The binder in this study covered a surface of the rhodanese-like domain-containing protein from Elioraea tepida where a helical face, bearing both hydrophobic and polar side chains, met several loops. The binder was a miniprotein of 87 residues.

Target sequence: MVGETPPSVPFATVIGADEVAKLQSDPRRPVFIDVASGDRRTTVPGATWLPGAGICDRDSPRMQARFEERVAALTENDKSRPVVVFCPNRNCWLSYNGAIRLAQAGYTDVRWFRDGTDGWRSSGRPLVRVEPGWTTVQASR

Starting binder: NKRKEEQEKFLRYVSVRAAAMIATKGRMPFNEIKGIMYESSEEKFPDNKELIRLLELLEKAKNTDERDAILKKILALVEKLQKELAQ

Predicted starting complex, target first:
């Protein structure tokens, strides 16, 4: 998938950095999930980094099941909790597919932070280092 | 029961992926999993010949307009099936 992502995604609400920041203190305790690829990451404070979660080709049923298990742990299996999903920027399709996977998993309040960590930084807000929030599927070459 | 749960998950899967394919004008990779959807439909909804037929037609669609028309019919049928399962 190449090019800029669409301005919206089915079954989810597009939000910007200001709304993400408001959600960080929301009493419903929203879950923030960074699905960017890579070995090292700085991200929105309080987010869980799930590298590989946005990849939507080969092994999608297995990845979907693994993603659902991990997100269920983060949300305490409450499908009504807000879930914010993002990656670096508007050109990152990983978070588009992450939003699709959340909707497929039955979450009813999916928030897609389309501008991602680039947008967060541009809004004057700091990024923090994060370790992977699951063991990545890795070719052991 | 467990069968009903698996049927609900499958319908959500079809609904979300079909909607994404329409919204992205086919840029979302739906084609890789169409065979899985067809086989799963026979397993989970063996008595619904219309769903199976629509998925067969989707495999044979010649262009974007034809594909989107079929996807809209699939979405309408999935919505009906979701309501029936919720009763």
């Amino acid at each position: 998938m190449v090019g800029e992502t669409p301005p919206s995604v089915p079954f989810a609400t597009v939000i910007g950095a200001d709304e993400v920041a408001k959600l960080q203190s929301d009493p419903r305790r929203p879950v923030f999930i960074d699905v960017a690829s890579g070995d090292r990451r700085t991200t929105v404070p309080g987010a869980t980094w799930l590298p590989g979660a946005g990849i939507c080709d080969r092994d999608s049923p297995r990845m979907q099941a693994r993603f659902e298990e991990r997100v269920a742990a983060l949300t305490e299996n409450d499908k009504s909790r807000p879930v914010v999903v993002f990656c670096p920027n508007r050109n990152c399709w990983l978070s588009y597919n992450g939003a699709i996977r959340l909707a497929q998993a039955g979450y009813t309040d999916v928030r897609w932070f389309r501008d991602g960590t680039d947008g967060w930084r541009s809004s004057g807000r700091p990024l923090v280092r994060v370790e992977p929030g699951w063991t990545t599927v890795q070719a052991s070459r | 029961n467990k069968r009903k749960e698996e049927q609900e998950k499958f319908l959500r899967y079809v609904s979300v992926r079909a909607a994404a394919m329409i919204a992205t004008k086919g840029r979302m990779p739906f084609n890789e999993i169409k065979g899985i959807m067809y086989e799963s439909s026979e397993e989970k909804f063996p008595d619904n010949k219309e769903l199976i037929r629509l998925l067969e037609l989707l495999e044979k669609a010649k262009n974007t307009d034809e594909r989107d028309a079929i996807l809209k019919k699939i979405l309408a049928l999935v919505e009906k099936l979701q309501k029936e399962l919720a009763q």

All the structures and effects described here were predicted by computation and evaluated at the binding interface, not measured. In the starting design, the binder's first helix lay across the target's Pro10, Phe11, Ile100 and Gln104, and the loop after it reached Trp93, Tyr96 and Cys56. Each variant carried one replacement and was compared with the current lead, initially the starting design.

The first variant changed binder Pro29 to Phe, in the loop where the proline rested against the target's Cys56. This was predicted to be strongly deleterious. The phenylalanine still touched Cys56, so the contacts did not explain the loss. Proline restricts the backbone, and it may have held the loop in a useful shape.

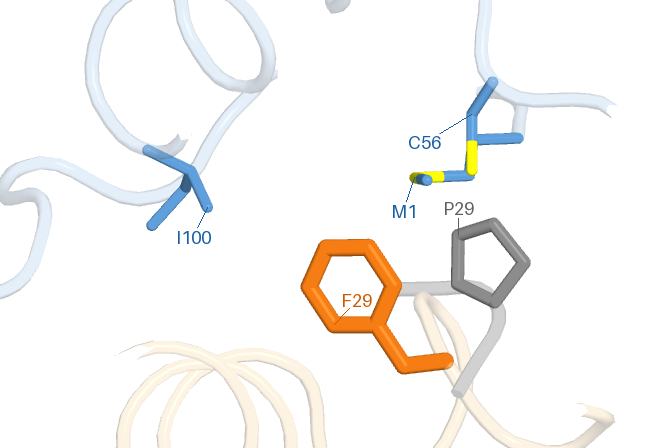
Pro29 to Phe near target Met1, Cys56 and Ile100, with the old side chain in gray, the new one in orange and target residues in blue. Here and below, any dashes link polar atoms that lie close in one sampled model; the discussion ignores those that don't recur across predictions.

Glu32, on the binder's second helix, only grazed the target's Asp57 and Arg58. Changing Glu32 to Met was predicted to be deleterious. Methionine brushed Arg58 and Asp59, and this charged loop probably offered little to a hydrophobic side chain.

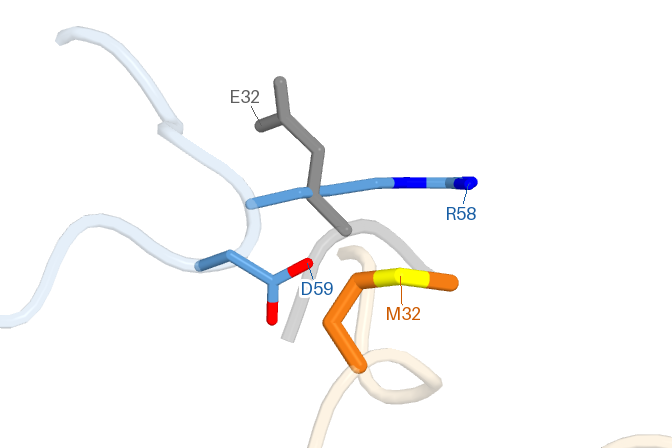
Glu32 to Met near target Arg58 and Asp59, with the old binder laid onto the new pose.

Farther along that helix, Glu42 had no stable contact with the target. The replacement of Glu42 with Lys was predicted to be beneficial, and this variant became the current lead. Lysine made no stable contact either, but elsewhere binder Arg17 gained a salt bridge to target Asp59, Val16 packed against Gln104, and Pro29 reached Asp57. The effect was presumably indirect, perhaps through the binder's overall charge or a small shift in its seating.

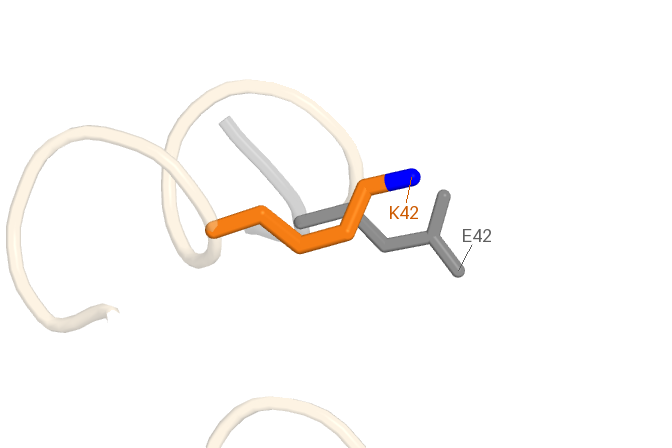
Glu42 to Lys, with no target residue close enough to be drawn.

Next came Arg27 to Phe, in the binder's loop. The arginine had lain against the target's Trp93 and formed a hydrogen bond to the backbone of Val2. The prediction was a deleterious effect. Phenylalanine kept neither interaction and scarcely reached target Met1, suggesting that a ring was a poor substitute for a long side chain with a hydrogen-bonding tip.

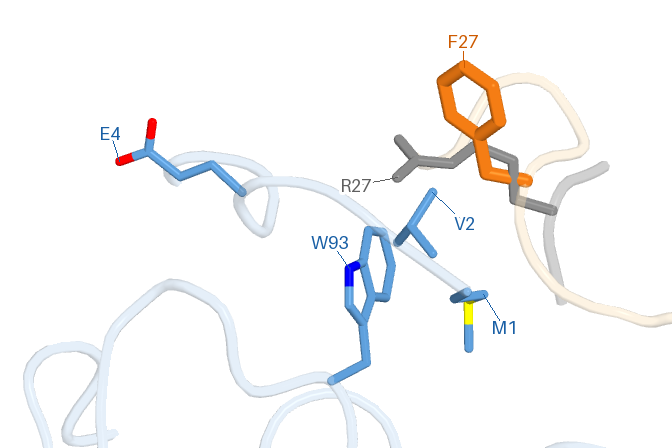
Arg27 to Phe beside target Met1, Val2, Glu4 and Trp93.

On the first helix, binder Ala19 sat against the target's Pro10 and Phe11. Changing Ala19 to His was predicted to be beneficial, and the histidine was carried forward with Lys42. It kept the same two partners. An imidazole ring could plausibly cover more of their nonpolar surfaces than a methyl group did.

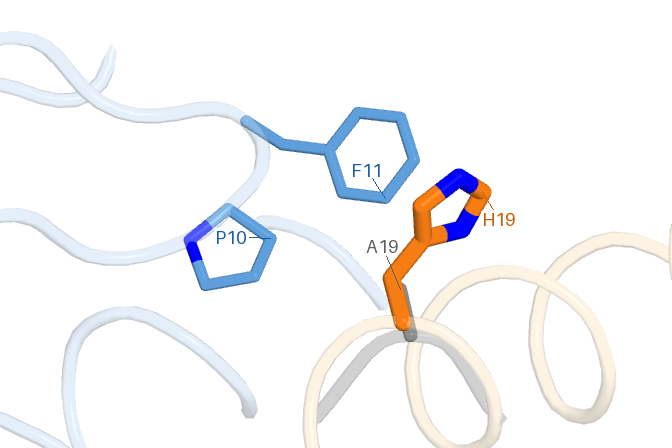
Ala19 to His against target Pro10 and Phe11.

In this lead, binder Arg27 still lay on target Trp93, but its hydrogen bond went to the backbone of Glu4. For Arg27 to Tyr, a strongly deleterious effect was predicted. Tyrosine packed against Met1 and Trp93, yet the hydrogen bond was gone, as was the contact of binder Pro29 with Asp57. Packing on the tryptophan was apparently not enough.

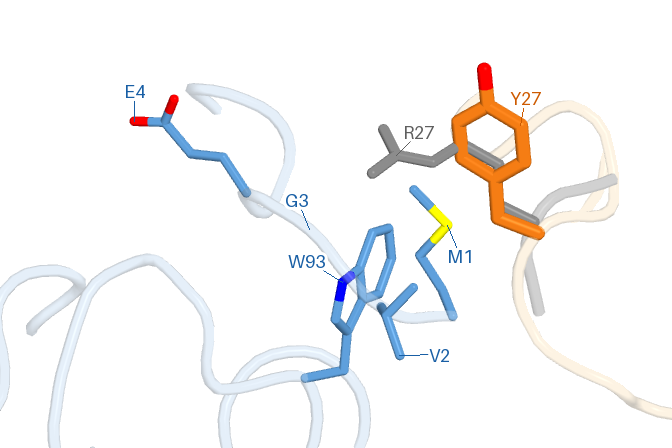
Arg27 to Tyr beside target Met1 through Glu4 and Trp93.

Another variant changed Arg27 to His, starting from the same contacts with target Glu4 and Trp93. It was predicted to be deleterious. Histidine made only a glancing contact with Met1. All three rings had lost the backbone hydrogen bond, which suggested that arginine's reach and donor groups, and possibly its charge, suited the target's N-terminal segment.

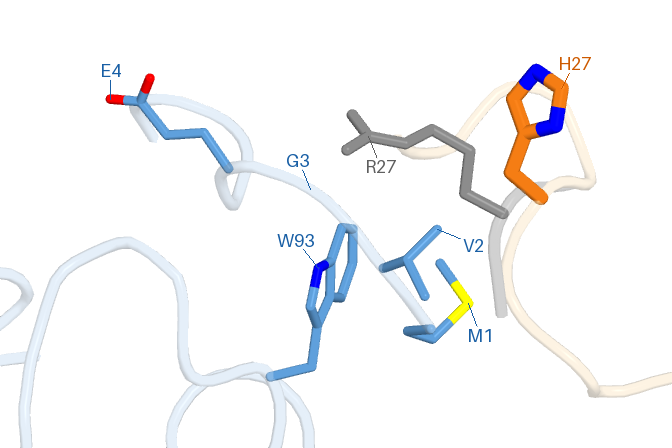
Arg27 to His beside target Met1 through Glu4 and Trp93.

Binder Arg12, on the first helix, formed a hydrogen bond to the backbone of target Gln104 and packed against that residue and Gly106. Replacing Arg12 with Tyr was predicted to be strongly deleterious. The new side chain could not be placed with confidence, so no contacts could be assigned to it.

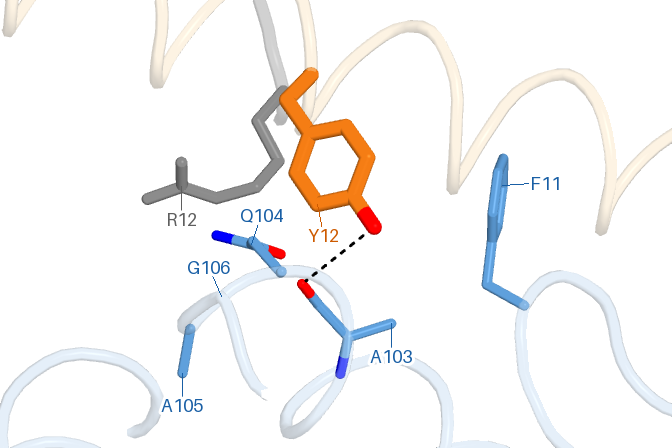
Arg12 to Tyr near target Phe11 and Ala103 through Gly106.

Arg12 to Ala put a methyl group at the same site, beside target Gln104 and Gly106. This too was predicted to be strongly deleterious, again without a reliable placement. Since both a large and a small replacement fared badly, the likely cause was the loss of arginine itself. The end of a helix exposes backbone carbonyls, which a guanidinium group is well suited to cap.

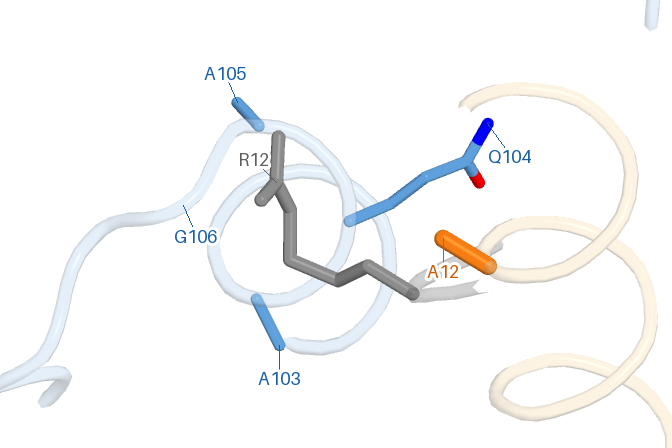
Arg12 to Ala near target Ala103 through Gly106.

The neighboring binder residue, Tyr13, leaned on target Gln104. The change of Tyr13 to Met was predicted to be beneficial and joined Lys42 and His19 in the current lead. Methionine preserved the Gln104 contact. Meanwhile, binder Glu32 gained a hydrogen bond to the backbone of Asp59, Arg17 lost its hydrogen bond to Asn97, and Ile33 left Asp59. The flexible side chain may have let the helix settle more comfortably, although this mixed exchange gave no clear explanation.

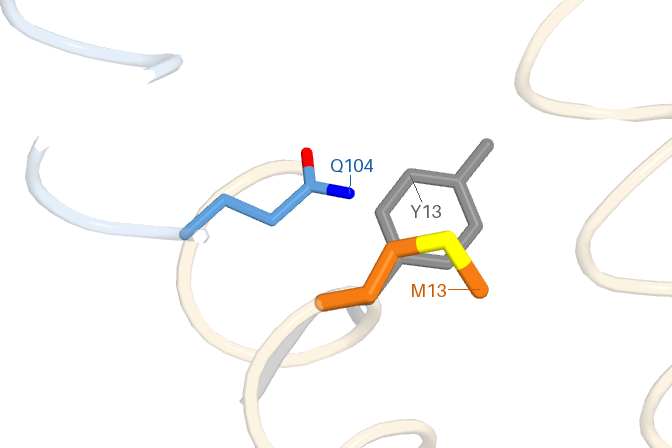
Tyr13 to Met against target Gln104.

Thr24, late in the binder's first helix, nestled against the target's Trp93 and Tyr96. Changing Thr24 to Met was predicted to be strongly deleterious. Methionine touched the same two rings, leaving the cause unresolved. The space may have suited a compact side chain better than a long one.

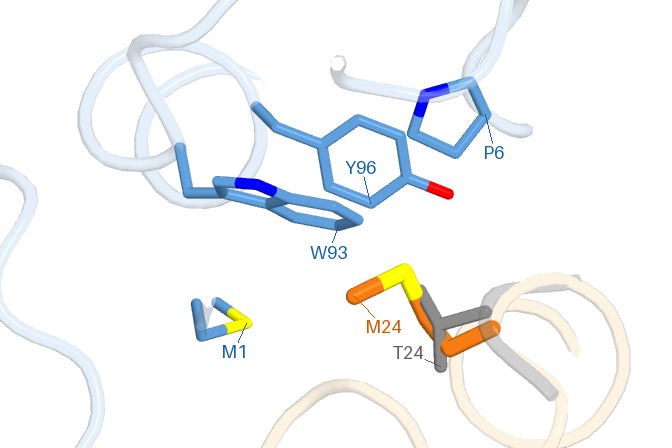
Thr24 to Met among target Met1, Pro6, Trp93 and Tyr96.

Glu32 to Met was then tested in the current lead, where the binder's glutamate bonded to the backbone of target Asp59 and packed against Ser60. Here it was predicted to be neutral, and Glu32 was retained. Methionine lay against Asp59 and Ser60, and binder Ile33 regained Asp59. This packing may have offset the lost hydrogen bond. The contrast with the earlier test showed that a replacement's effect could depend on its background.

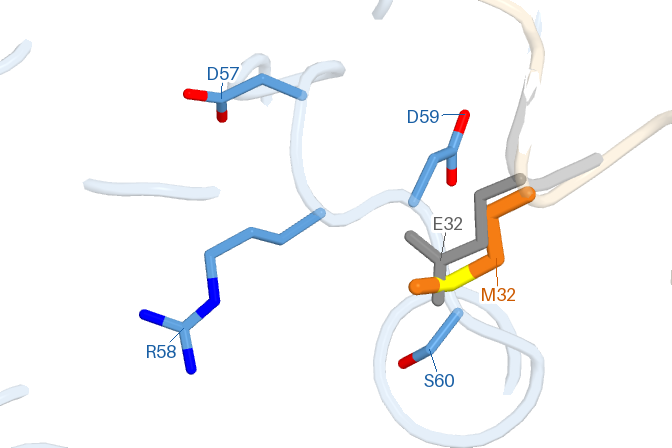
Glu32 to Met alongside target Asp57 through Ser60.

Binder Arg17, on the first helix, formed a salt bridge with target Asp59, packed on Ile100 and donated a hydrogen bond to Gln104, though it lay near the like-charged Arg101. Arg17 to Thr was predicted to be strongly deleterious. Threonine kept only a hydrogen bond to Gln104, and binder Arg12 moved its backbone bond from Gln104 to Ala103 and lost its packing on Gln104. The long side chain's interactions seemed to outweigh any repulsion from Arg101.

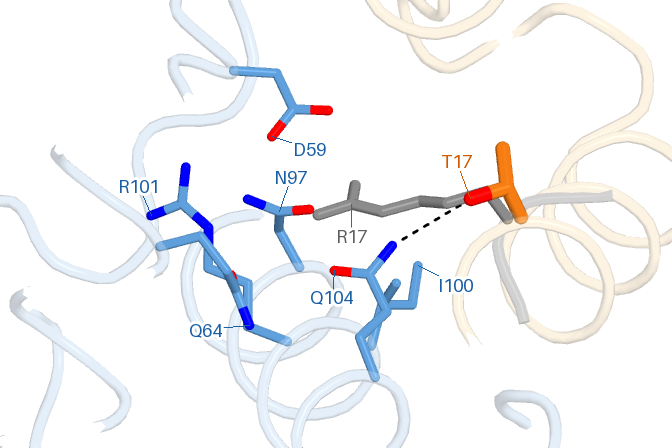
Arg17 to Thr near target Asp59, Asn97, Ile100, Arg101 and Gln104.

One turn along, binder Ala20 rested on target Ile100. The prediction for Ala20 to Pro was strongly deleterious. Proline touched both Ile100 and Pro10, but binder Ala23 lost its contact with Pro10. Lacking an amide hydrogen, proline probably distorted the helix in the middle of the interface.

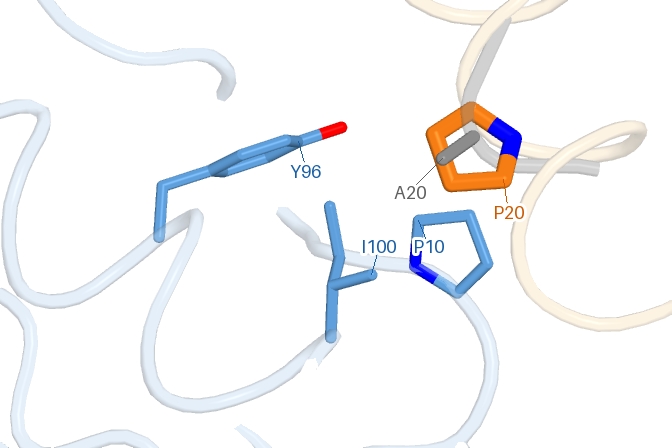
Ala20 to Pro near target Pro10, Tyr96 and Ile100.

From the binder's loop, Met28 extended among the target's Met1, Cys56, Trp93, Tyr96, Asn97 and Ile100. Shortening Met28 to Ser was predicted to be strongly deleterious. Serine only skimmed Met1. Binder Phe30 picked up Cys56 and Ile100, but Arg17 and Glu32 both lost their bonds to Asp59. Methionine had probably served as a hydrophobic anchor that also positioned the surrounding polar contacts.

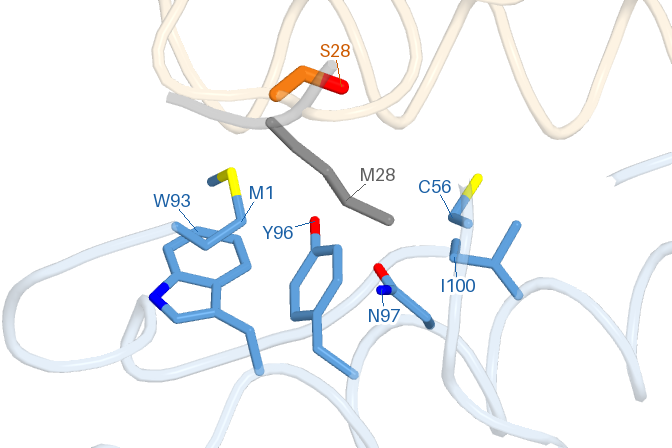
Met28 to Ser among target Met1, Cys56, Trp93, Tyr96, Asn97 and Ile100.

Binder Met13, which packed against target Gln104, was changed to Ile. This was predicted to be deleterious. Isoleucine kept that contact, but binder Arg12 lost its packing on Gln104 and Met28 parted from Cys56. Like the original tyrosine, the branched isoleucine may have adapted to the surface less readily than methionine.

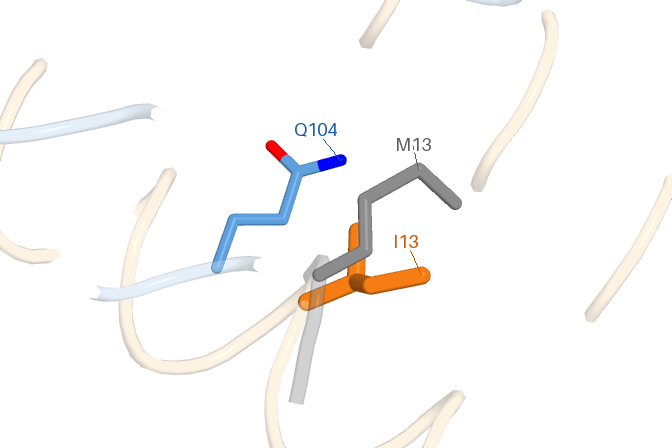
Met13 to Ile against target Gln104.

The best design overall combined Glu42 to Lys, Ala19 to His and Tyr13 to Met. Together they were predicted to be strongly beneficial relative to the start, and the interface was modelled with confidence. At its margins, binder Lys9 formed a salt bridge with target Glu68, and Ile36 packed against Pro61.

Final binder: NKRKEEQEKFLRMVSVRAHAMIATKGRMPFNEIKGIMYESSKEKFPDNKELIRLLELLEKAKNTDERDAILKKILALVEKLQKELAQ

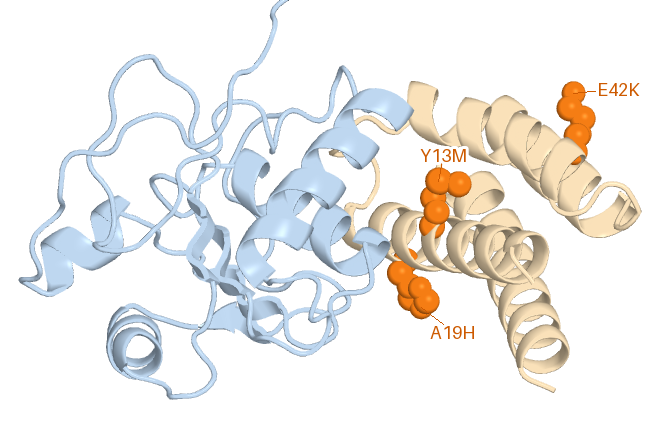
The final complex, with the target in pale blue, the binder in pale orange and the side chains that differ from the start as orange spheres.

For this target, the predictions favored a long hydrophobic side chain at binder position 28, set among the target's Trp93, Tyr96 and Ile100, with proline following at 29. They favored arginines at 12, 17 and 27, reaching the target's Gln104 backbone, Asp59 side chain and N-terminal backbone, respectively. Along the first helix, the preferred residues were a flexible methionine at 13, a histidine at 19 over target Pro10 and Phe11, and compact residues at 20 and 24. Val16, never varied, packed against the target's Phe11, Ile100, Ala103 and Gln104. Lysine was favored over glutamate at 42 despite making no stable contact, while methionine offered no advantage at 32. The predictions argued against rings at 12, 27 or 29, a short side chain at 12, 17 or 28, isoleucine at 13, methionine at 24, and proline in the middle of the binding helix.